Side-chain changes in a minibinder against a dirigent protein

The target was a dirigent protein from Mesangiospermae, possibly a single domain of it.

Target sequence: MAMTSRLVFLIAFLVASSCTTEAMKKKKVTNIQFYMHDIVSGPNPTAVKVAGQLTNSTSSNWIASTFGSIYVIDDPLTATPQMNSTLMGRAQGIYAMASQQDEFSLLMTITYGFVSGRYNGSSFSVVGRNPVMNEVREMPIVGGTGIFRLASGYCLAHTYSMNEMDAVIGYNATLIHY

Starting binder: DSDDERKRRFLKRFEFFLSFFLSFIKEQEEQAKKNGDDDEKKLKEKLQEMFKQFFEQFAREYEKFKK

The predicted pose of the binder on its target:
């Protein structure tokens, strides 16, 4: 009977719709604080220069003289500014001196991976402009892995301390994920 | 307290980037020495302008900070 077949299809559609509703995940907001230790000097650096020559510029503009330098990093992330505090993870990736004039800025392409706590094994990634001389720098979160799969959000970074080219950078990350 | 605290944070940022700038100059000087007398002379001719630009940048940041 044609009406019975239409009723069966309607019921199947309603059941399928209920299953898709049941599978929907609730959005989460996670706030994470940590300190990144970027060490260029000494015998055990966490950041190494892999491109660019500081003396190759013909310009007297110091920002232009730094332009094009690229560093590869593997920086520890700690719970407090002290290096001996709880190791939360590592920041791995590159930063490049990406300005020729005006505001000194870096291009950050960095994955922040966690090795302890409830985020162990998960990561999030940033690709963003970092005007490092500003008090607070905002950079976007472009994705993540593990519990941060499909993450979006932003980081606020500040310089906790800096000596020569070595720095301790405080981060407040706001992750939107499922 | 909040005005003094803001001044203290600004001065600390200036100190951080002055230290960075001096380290940059030191690296430039070391590289120029390796390259020879001609490069060393070229760097010395540029140093005054580089210092001027660095301090002008922080003068602009100080004006923003005041207002």
């Amino acid at each position: 009977m044609a009406m019975t077949s239409r009723l069966v299809f309607l019921i199947a559609f309603l059941v399928a719709s209920s299953c898709t509703t049941e599978a929907m995940k609730k959005k989460k907001v996670t706030n994470i604080q940590f300190y990144m230790h970027d060490i260029v000097s000494g015998p055990n650096p966490t950041a190494v220069k892999v491109a660019g020559q500081l003396t190759n510029s013909t310009s007297s503009n110091w920002i232009a003289s730094t332009f094009g330098s690229i560093y590869v990093i593997d920086d520890p992330l700690t719970a407090t500014p002290q290096m001996n505090s709880t190791l939360m993870g590592r920041a791995q990736g590159i930063y490049a001196m990406a300005s020729q004039q005006d505001e000194f800025s870096l291009l950050m392409t960095i994955t922040y991976g966690f090795v302890s706590g409830r985020y162990n094994g998960s990561s999030f990634s940033v690709v963003g402009r970092n005007p490092v001389m500003n008090e607070v720098r905002e950079m976007p979160i472009v994705g993540g892995t593990g519990i941060f799969r499909l993450a979006s959000g932003y980081c606020l970074a500040h310089t906790y301390s800096m000596n020569e080219m070595d720095a301790v950078i405080g981060y407040n990350a706001t992750l939107i994920h499922y | 307290d909040s005005d003094d605290e803001r001044k203290r944070r600004f001065l600390k940022r200036f100190e951080f980037f002055l230290s960075f700038f001096l380290s940059f100059i030191k690296e430039q000087e070391e590289q120029a020495k390796k390259n020879g007398d001609d490069d060393e002379k070229k760097l010395k001719e540029k140093l005054q302008e580089m210092f001027k630009q660095f301090f002008e940048q922080f003068a602009r940041e100080y004006e923003k900070f005041k207002k």

All structures and changes in binding described here came from calculation, and none was measured.

1. F17I left predicted binding essentially unchanged. Phe17, in the binder's first helix, had rested against the target's Val132, Met133 and Met162. In a shifted pose, isoleucine kept Val132 and Met133 and reached Trp62 and Phe104, while binder Arg13 lost its salt bridge to target Glu135. Either hydrophobic side chain apparently suited this nonpolar patch. The starting design remained the template, the design on which each new mutant was built and judged.

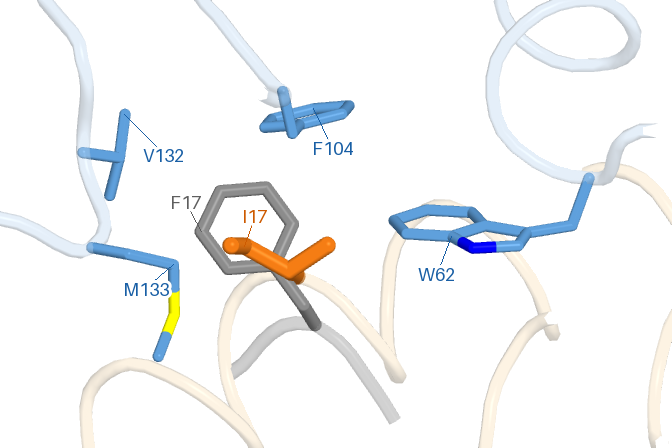
F17I beside target Trp62, Phe104, Val132 and Met133, with the old binder laid onto the new pose, the old side chain gray, the new one orange and target residues blue. Only one of the repeated predictions is pictured each time, with dashes for its possible hydrogen bonds; the description keeps to bonds found in a majority of the models.

2. S19L/F21I/Q28E/A32H ranked lower than the template. Binder Ser19 had hydrogen-bonded to the backbone of target Glu164, which a leucine side chain cannot do. Phe21 and Gln28 had lain against the target's Trp62 and Leu54, and Ala32 had grazed its Thr55. The mutant could not be placed reliably, so no single change could be blamed.

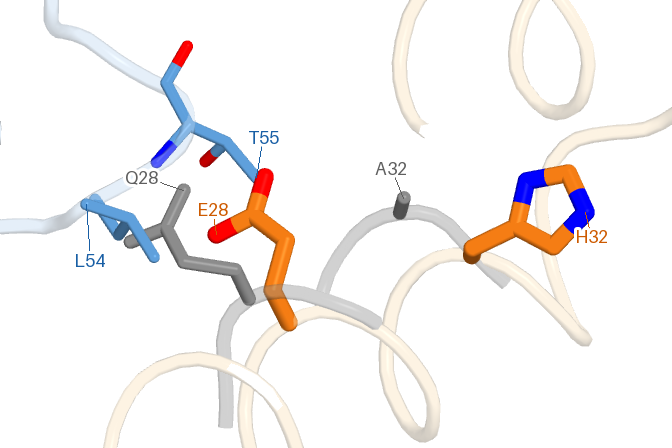
Q28E and A32H with target Leu54 and Thr55.

3. R13V gave a predicted loss. The binder's arginine had hydrogen-bonded to the backbone of target Met133 and formed a salt bridge with Glu135. The mutant's pose was uncertain, but the short, branched valine may have lacked the reach to engage this loop, and it is also a poor helix former.

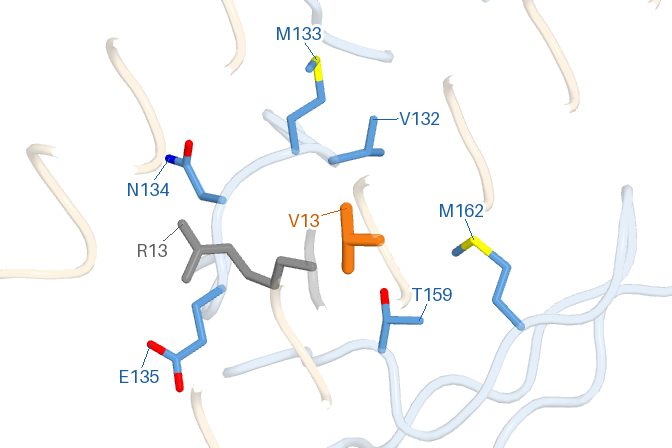
R13V near target Met133, Asn134 and Glu135.

4. F16Q/Q28S/K46E/F54R was strongly disfavored by the calculation, and no dependable pose emerged. Binder Phe16 had covered the target from Thr159 to Met162, and Phe54, in the second helix, had met target Trp62. Replacing both rings with polar groups plausibly removed much hydrophobic contact. The contacts of Gln28 with target Leu54, and of Lys46 with the target's Ser57 to Ser60 loop, were also at stake.

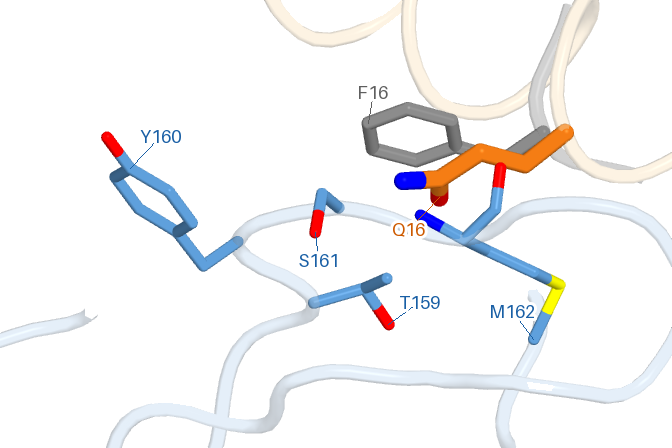
F16Q with target Thr159, Tyr160, Ser161 and Met162, the mutant laid onto the template's pose.

5. Q28T/M50Q was less likely to bind, by the model. Binder Gln28 had touched target Leu54, and Met50 had leaned on target Trp62. One change shortened a side chain and the other made one polar, but without a trustworthy pose their effects could not be separated.

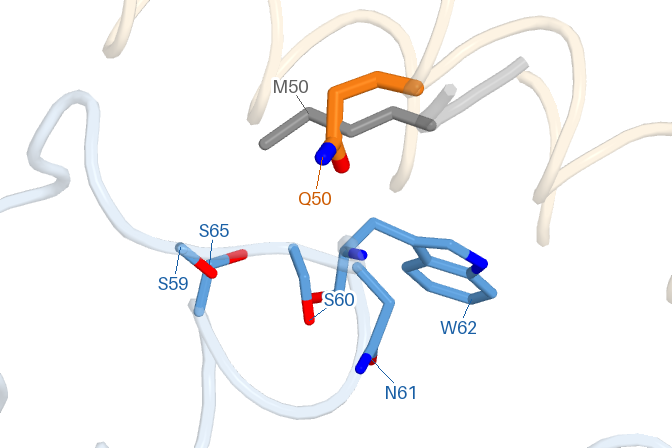
M50Q among target Ser59, Ser60, Asn61, Trp62 and Ser65.

6. With R9Y/F17G/Q31Y/A32Y, predicted binding was reduced and the pose was unresolved. Binder Arg9 gave up the charge that had paired with target Glu135, and bulky tyrosines replaced the residues nearest target Thr55. Glycine left nothing to cover the target's Val132, Met133 and Met162 and may have loosened the helix, although its share of the loss was unknown.

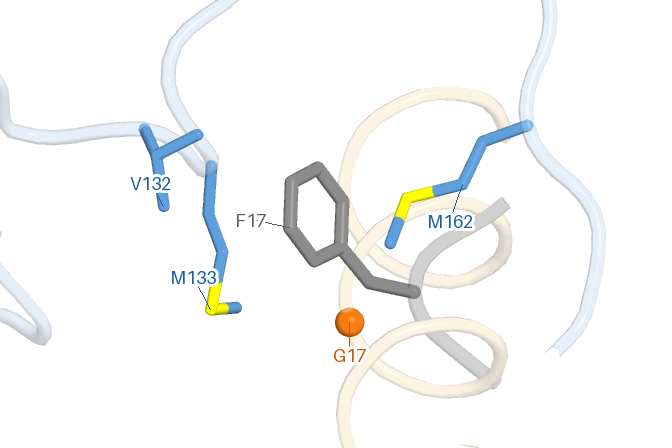
F17G opposite target Val132, Met133 and Met162.

7. M50Q/Q53S produced a predicted gain and became the template. Binder Met50 and Gln53 had simply rested against the target's Trp62 and Asn61. In a shifted pose, Gln50 hydrogen-bonded to the backbone of target Ser59, and its own backbone bonded to that of Ser60. Binder Ser53 bonded to the backbone of target Ser60 and Trp62. Polar side chains seemed to suit these exposed peptide groups. Since M50Q had also appeared in mutant 5, its value may have depended on the accompanying change.

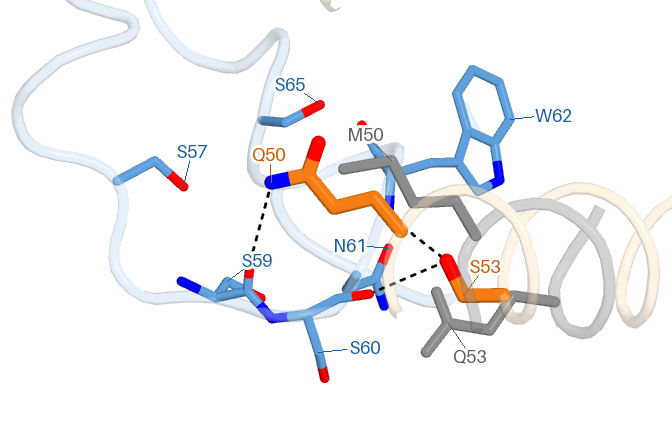
M50Q and Q53S with target Ser57, Ser59, Ser60, Asn61, Trp62 and Ser65.

8. Q57F ranked higher and was carried forward. The binder's glutamine had hydrogen-bonded to target Trp62 and to the backbone of Asp102. Phenylalanine gave up those bonds and settled against the target's Trp62, Ile63 and Met133, and binder Phe58 also reached Trp62. Burying a ring among these nonpolar side chains was probably worth more than the lost polar contacts.

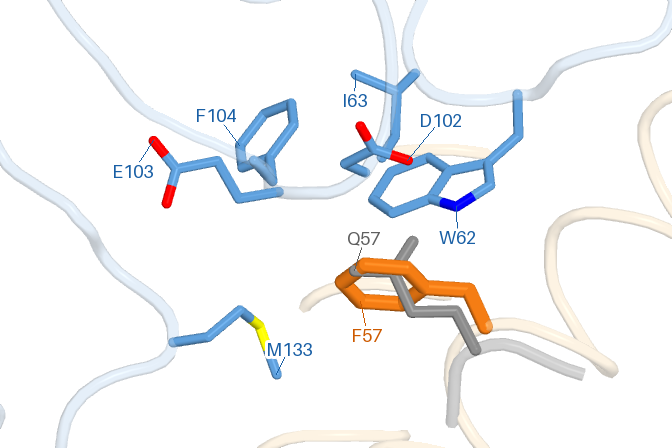
Q57F with target Trp62, Ile63, Asp102 and Met133.

9. F24H made no appreciable difference to predicted binding, and the template was kept. Binder Phe24 had lain against the target's Lys49, Thr66 and Ser69. Histidine stayed beside Thr66 and hydrogen-bonded to both the side chain and the backbone of target Ser65. At this fairly polar site, the new bonds may have balanced the lost packing.

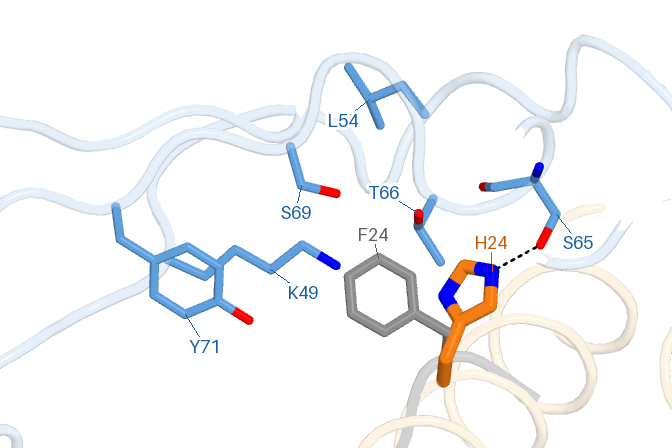
F24H with target Lys49, Ser65, Thr66 and Ser69.

10. N35R ranked level with the template and was not retained. Binder Asn35 had made no lasting contact with the target, and the longer arginine only brushed its Thr55 and Asn56. The position was probably too peripheral for the added charge to matter.

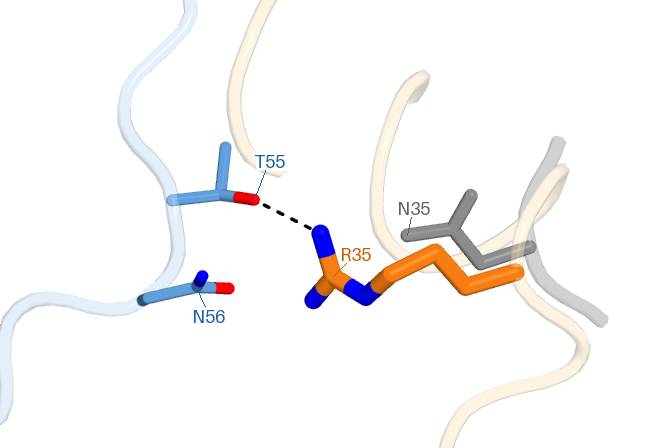
N35R near target Thr55 and Asn56.

11. F20Y caused a large predicted loss. Binder Phe20 had sat against the target's Tyr71 and Met97, whereas tyrosine lay against Thr66, Met97 and Met165. Nearby, binder Phe24 lost contact with target Lys49 and Ser69. The added hydroxyl showed no hydrogen bond to the target and may have been poorly accommodated on a rigid ring, although the contacts did not fully explain so large an effect.

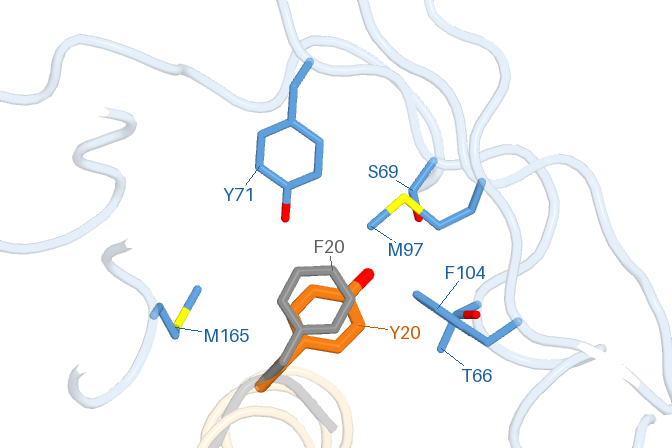
F20Y with target Thr66, Tyr71, Met97 and Met165.

12. The calculation disfavored L11F/Q28T. Binder position 11 made no steady contact with the target as either residue. Gln28 had lain against target Leu54, but the shorter threonine only skimmed target Gln53, and the backbone bond between binder Gln50 and target Ser60 disappeared. Q28T had also been in mutant 5, which cast suspicion on it, though it was never tested alone.

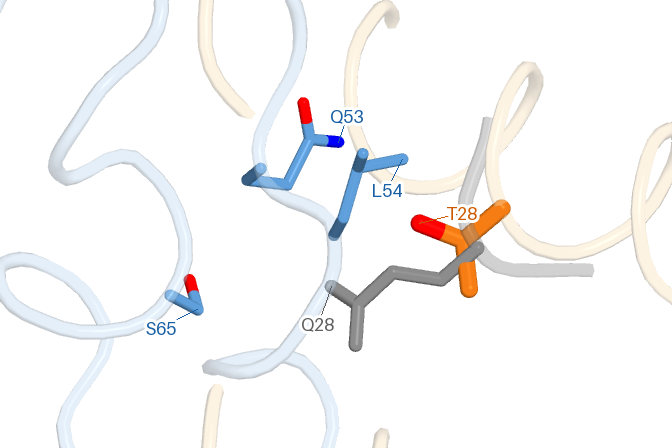
Q28T with target Gln53, Leu54 and Ser65.

13. Predicted binding fell with R13F/Q50T. Phenylalanine exchanged the polar bonds of binder Arg13 to target Met133 and Glu135 for nonpolar contact with Met133 and Met162. Threonine touched target Trp62 but lacked the bonds that binder Gln50 had made to the backbone of target Ser59 and Ser60. Either exchange could have been responsible.

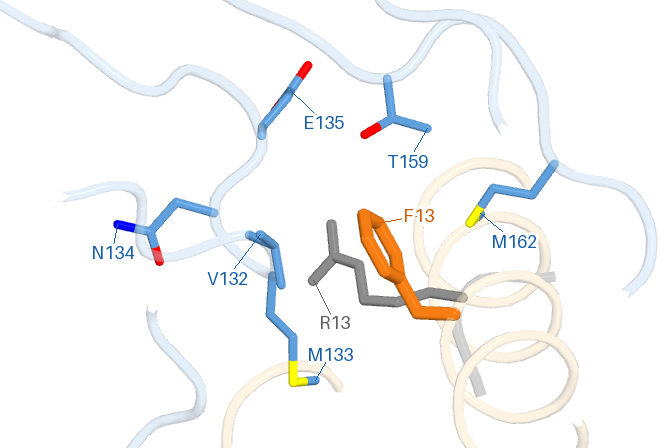
R13F with target Met133, Glu135 and Met162.

14. R13L/S23R/F24H/K46L was more likely to bind, by the model, and became the template. Binder Leu13 gave up the salt bridge to target Glu135 and nestled against Met133 and Met162. Arg23 lay against target Met165, which serine had scarcely reached, and His24 again bonded to target Ser65. Leu46 traded a hydrogen bond to the backbone of target Ser57 for contact along Ser57 to Ser60, while binder Gln28 gained a bond to Ser57. F24H alone had been neutral, so the added packing elsewhere may have mattered more, but no change was isolated as the cause.

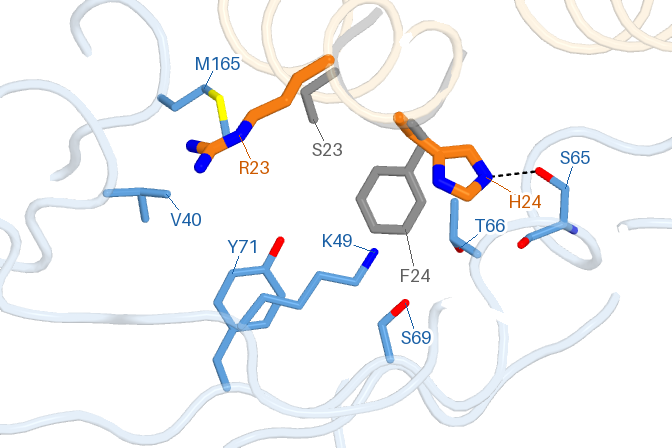
F24H and S23R with target Lys49, Ser65, Thr66 and Met165.

15. Predicted binding held steady with S19N/F20R, and the template stood. Binder Asn19 added a hydrogen bond to the backbone of target Glu164, which serine had only touched. Phe20 had been surrounded by the target's Trp62, Thr66, Met97, Phe104 and Met165. Arginine instead formed a salt bridge with target Asp38 and hydrogen bonds to Tyr95 and the Met165 backbone. Unlike the tyrosine of mutant 11, this flexible side chain found polar partners, which perhaps offset the lost hydrophobic contact.

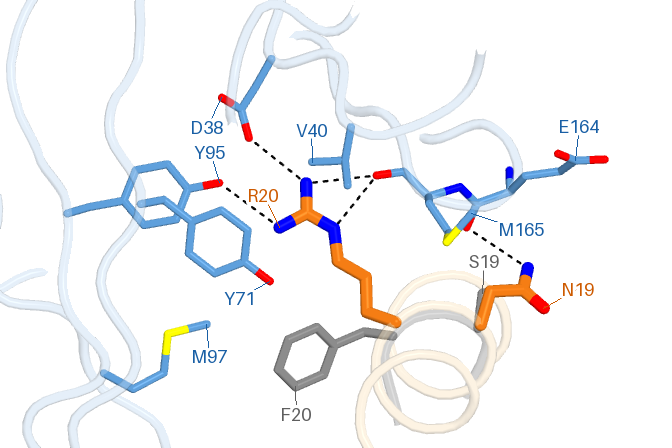
F20R and S19N with target Asp38, Tyr95, Met97, Glu164 and Met165.

16. L13A/S19R/Q31N/E49I ranked far lower. Binder Arg19, replacing a serine beside target Glu164, gained a salt bridge to Asp38 and bonds to the target's backbone, and Ile49 still touched target Ser60. However, Ala13 lost leucine's close contact with target Met133 and Met162, and Asn31 lost glutamine's with target Gln53 and Leu54. Binder Gln28 and Leu46 also parted from target Ser57. These scattered losses may have outweighed the new salt bridge.

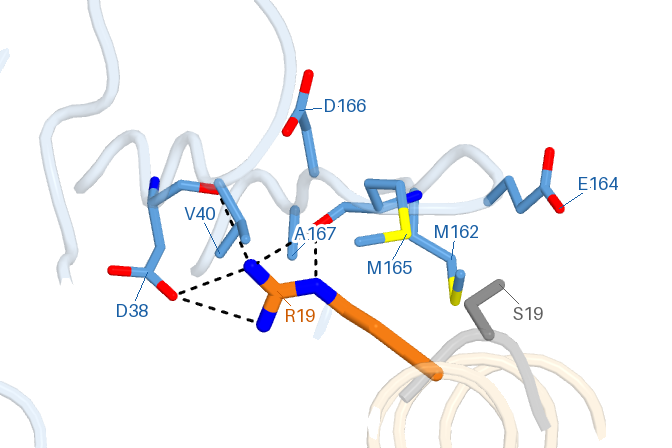
S19R with target Asp38, Met162, Met165 and Asp166, the old binder laid onto the new pose.

The best design was mutant 14, which carried R13L/S23R/F24H/K46L/M50Q/Q53S/Q57F. It ranked far higher than the starting design, and its interface was predicted with confidence.

Final binder: DSDDERKRRFLKLFEFFLSFFLRHIKEQEEQAKKNGDDDEKKLKELLQEQFKSFFEFFAREYEKFKK

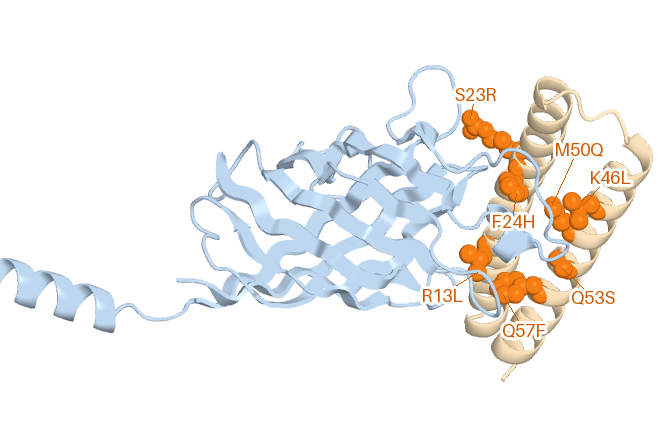
The final complex, with the target pale blue, the binder pale orange and side chains that differ from the start as orange spheres.

The predictions favored a hydrophobic center around the target's Trp62 and Met133. Phenylalanines at binder positions 17, 20, 21, 54, 57 and 58 gathered around Trp62, while Leu13 and Phe16 covered target Met162. The ring at 57 was the only single change to give a predicted gain. Position 17 also accepted isoleucine, and arginine at 20 was tolerated alongside Asn19.

Around this center, the calculation favored hydrogen bonds to the target's Ser57 to Trp62 stretch, supplied by binder Gln28, Gln50 and Ser53, with Leu46 lying alongside. Position 24 took phenylalanine or histidine. Binder Arg9 and Glu27 kept salt bridges to target Glu135 and Lys49, though neither was tested alone.

The clearest things to avoid were tyrosine at binder position 20 and valine at 13. Alanine at 13, glycine at 17, shorter side chains at 28 and polar replacements for Phe16 and Phe54 occurred only in disfavored combinations, which made them suspect without establishing their individual cost.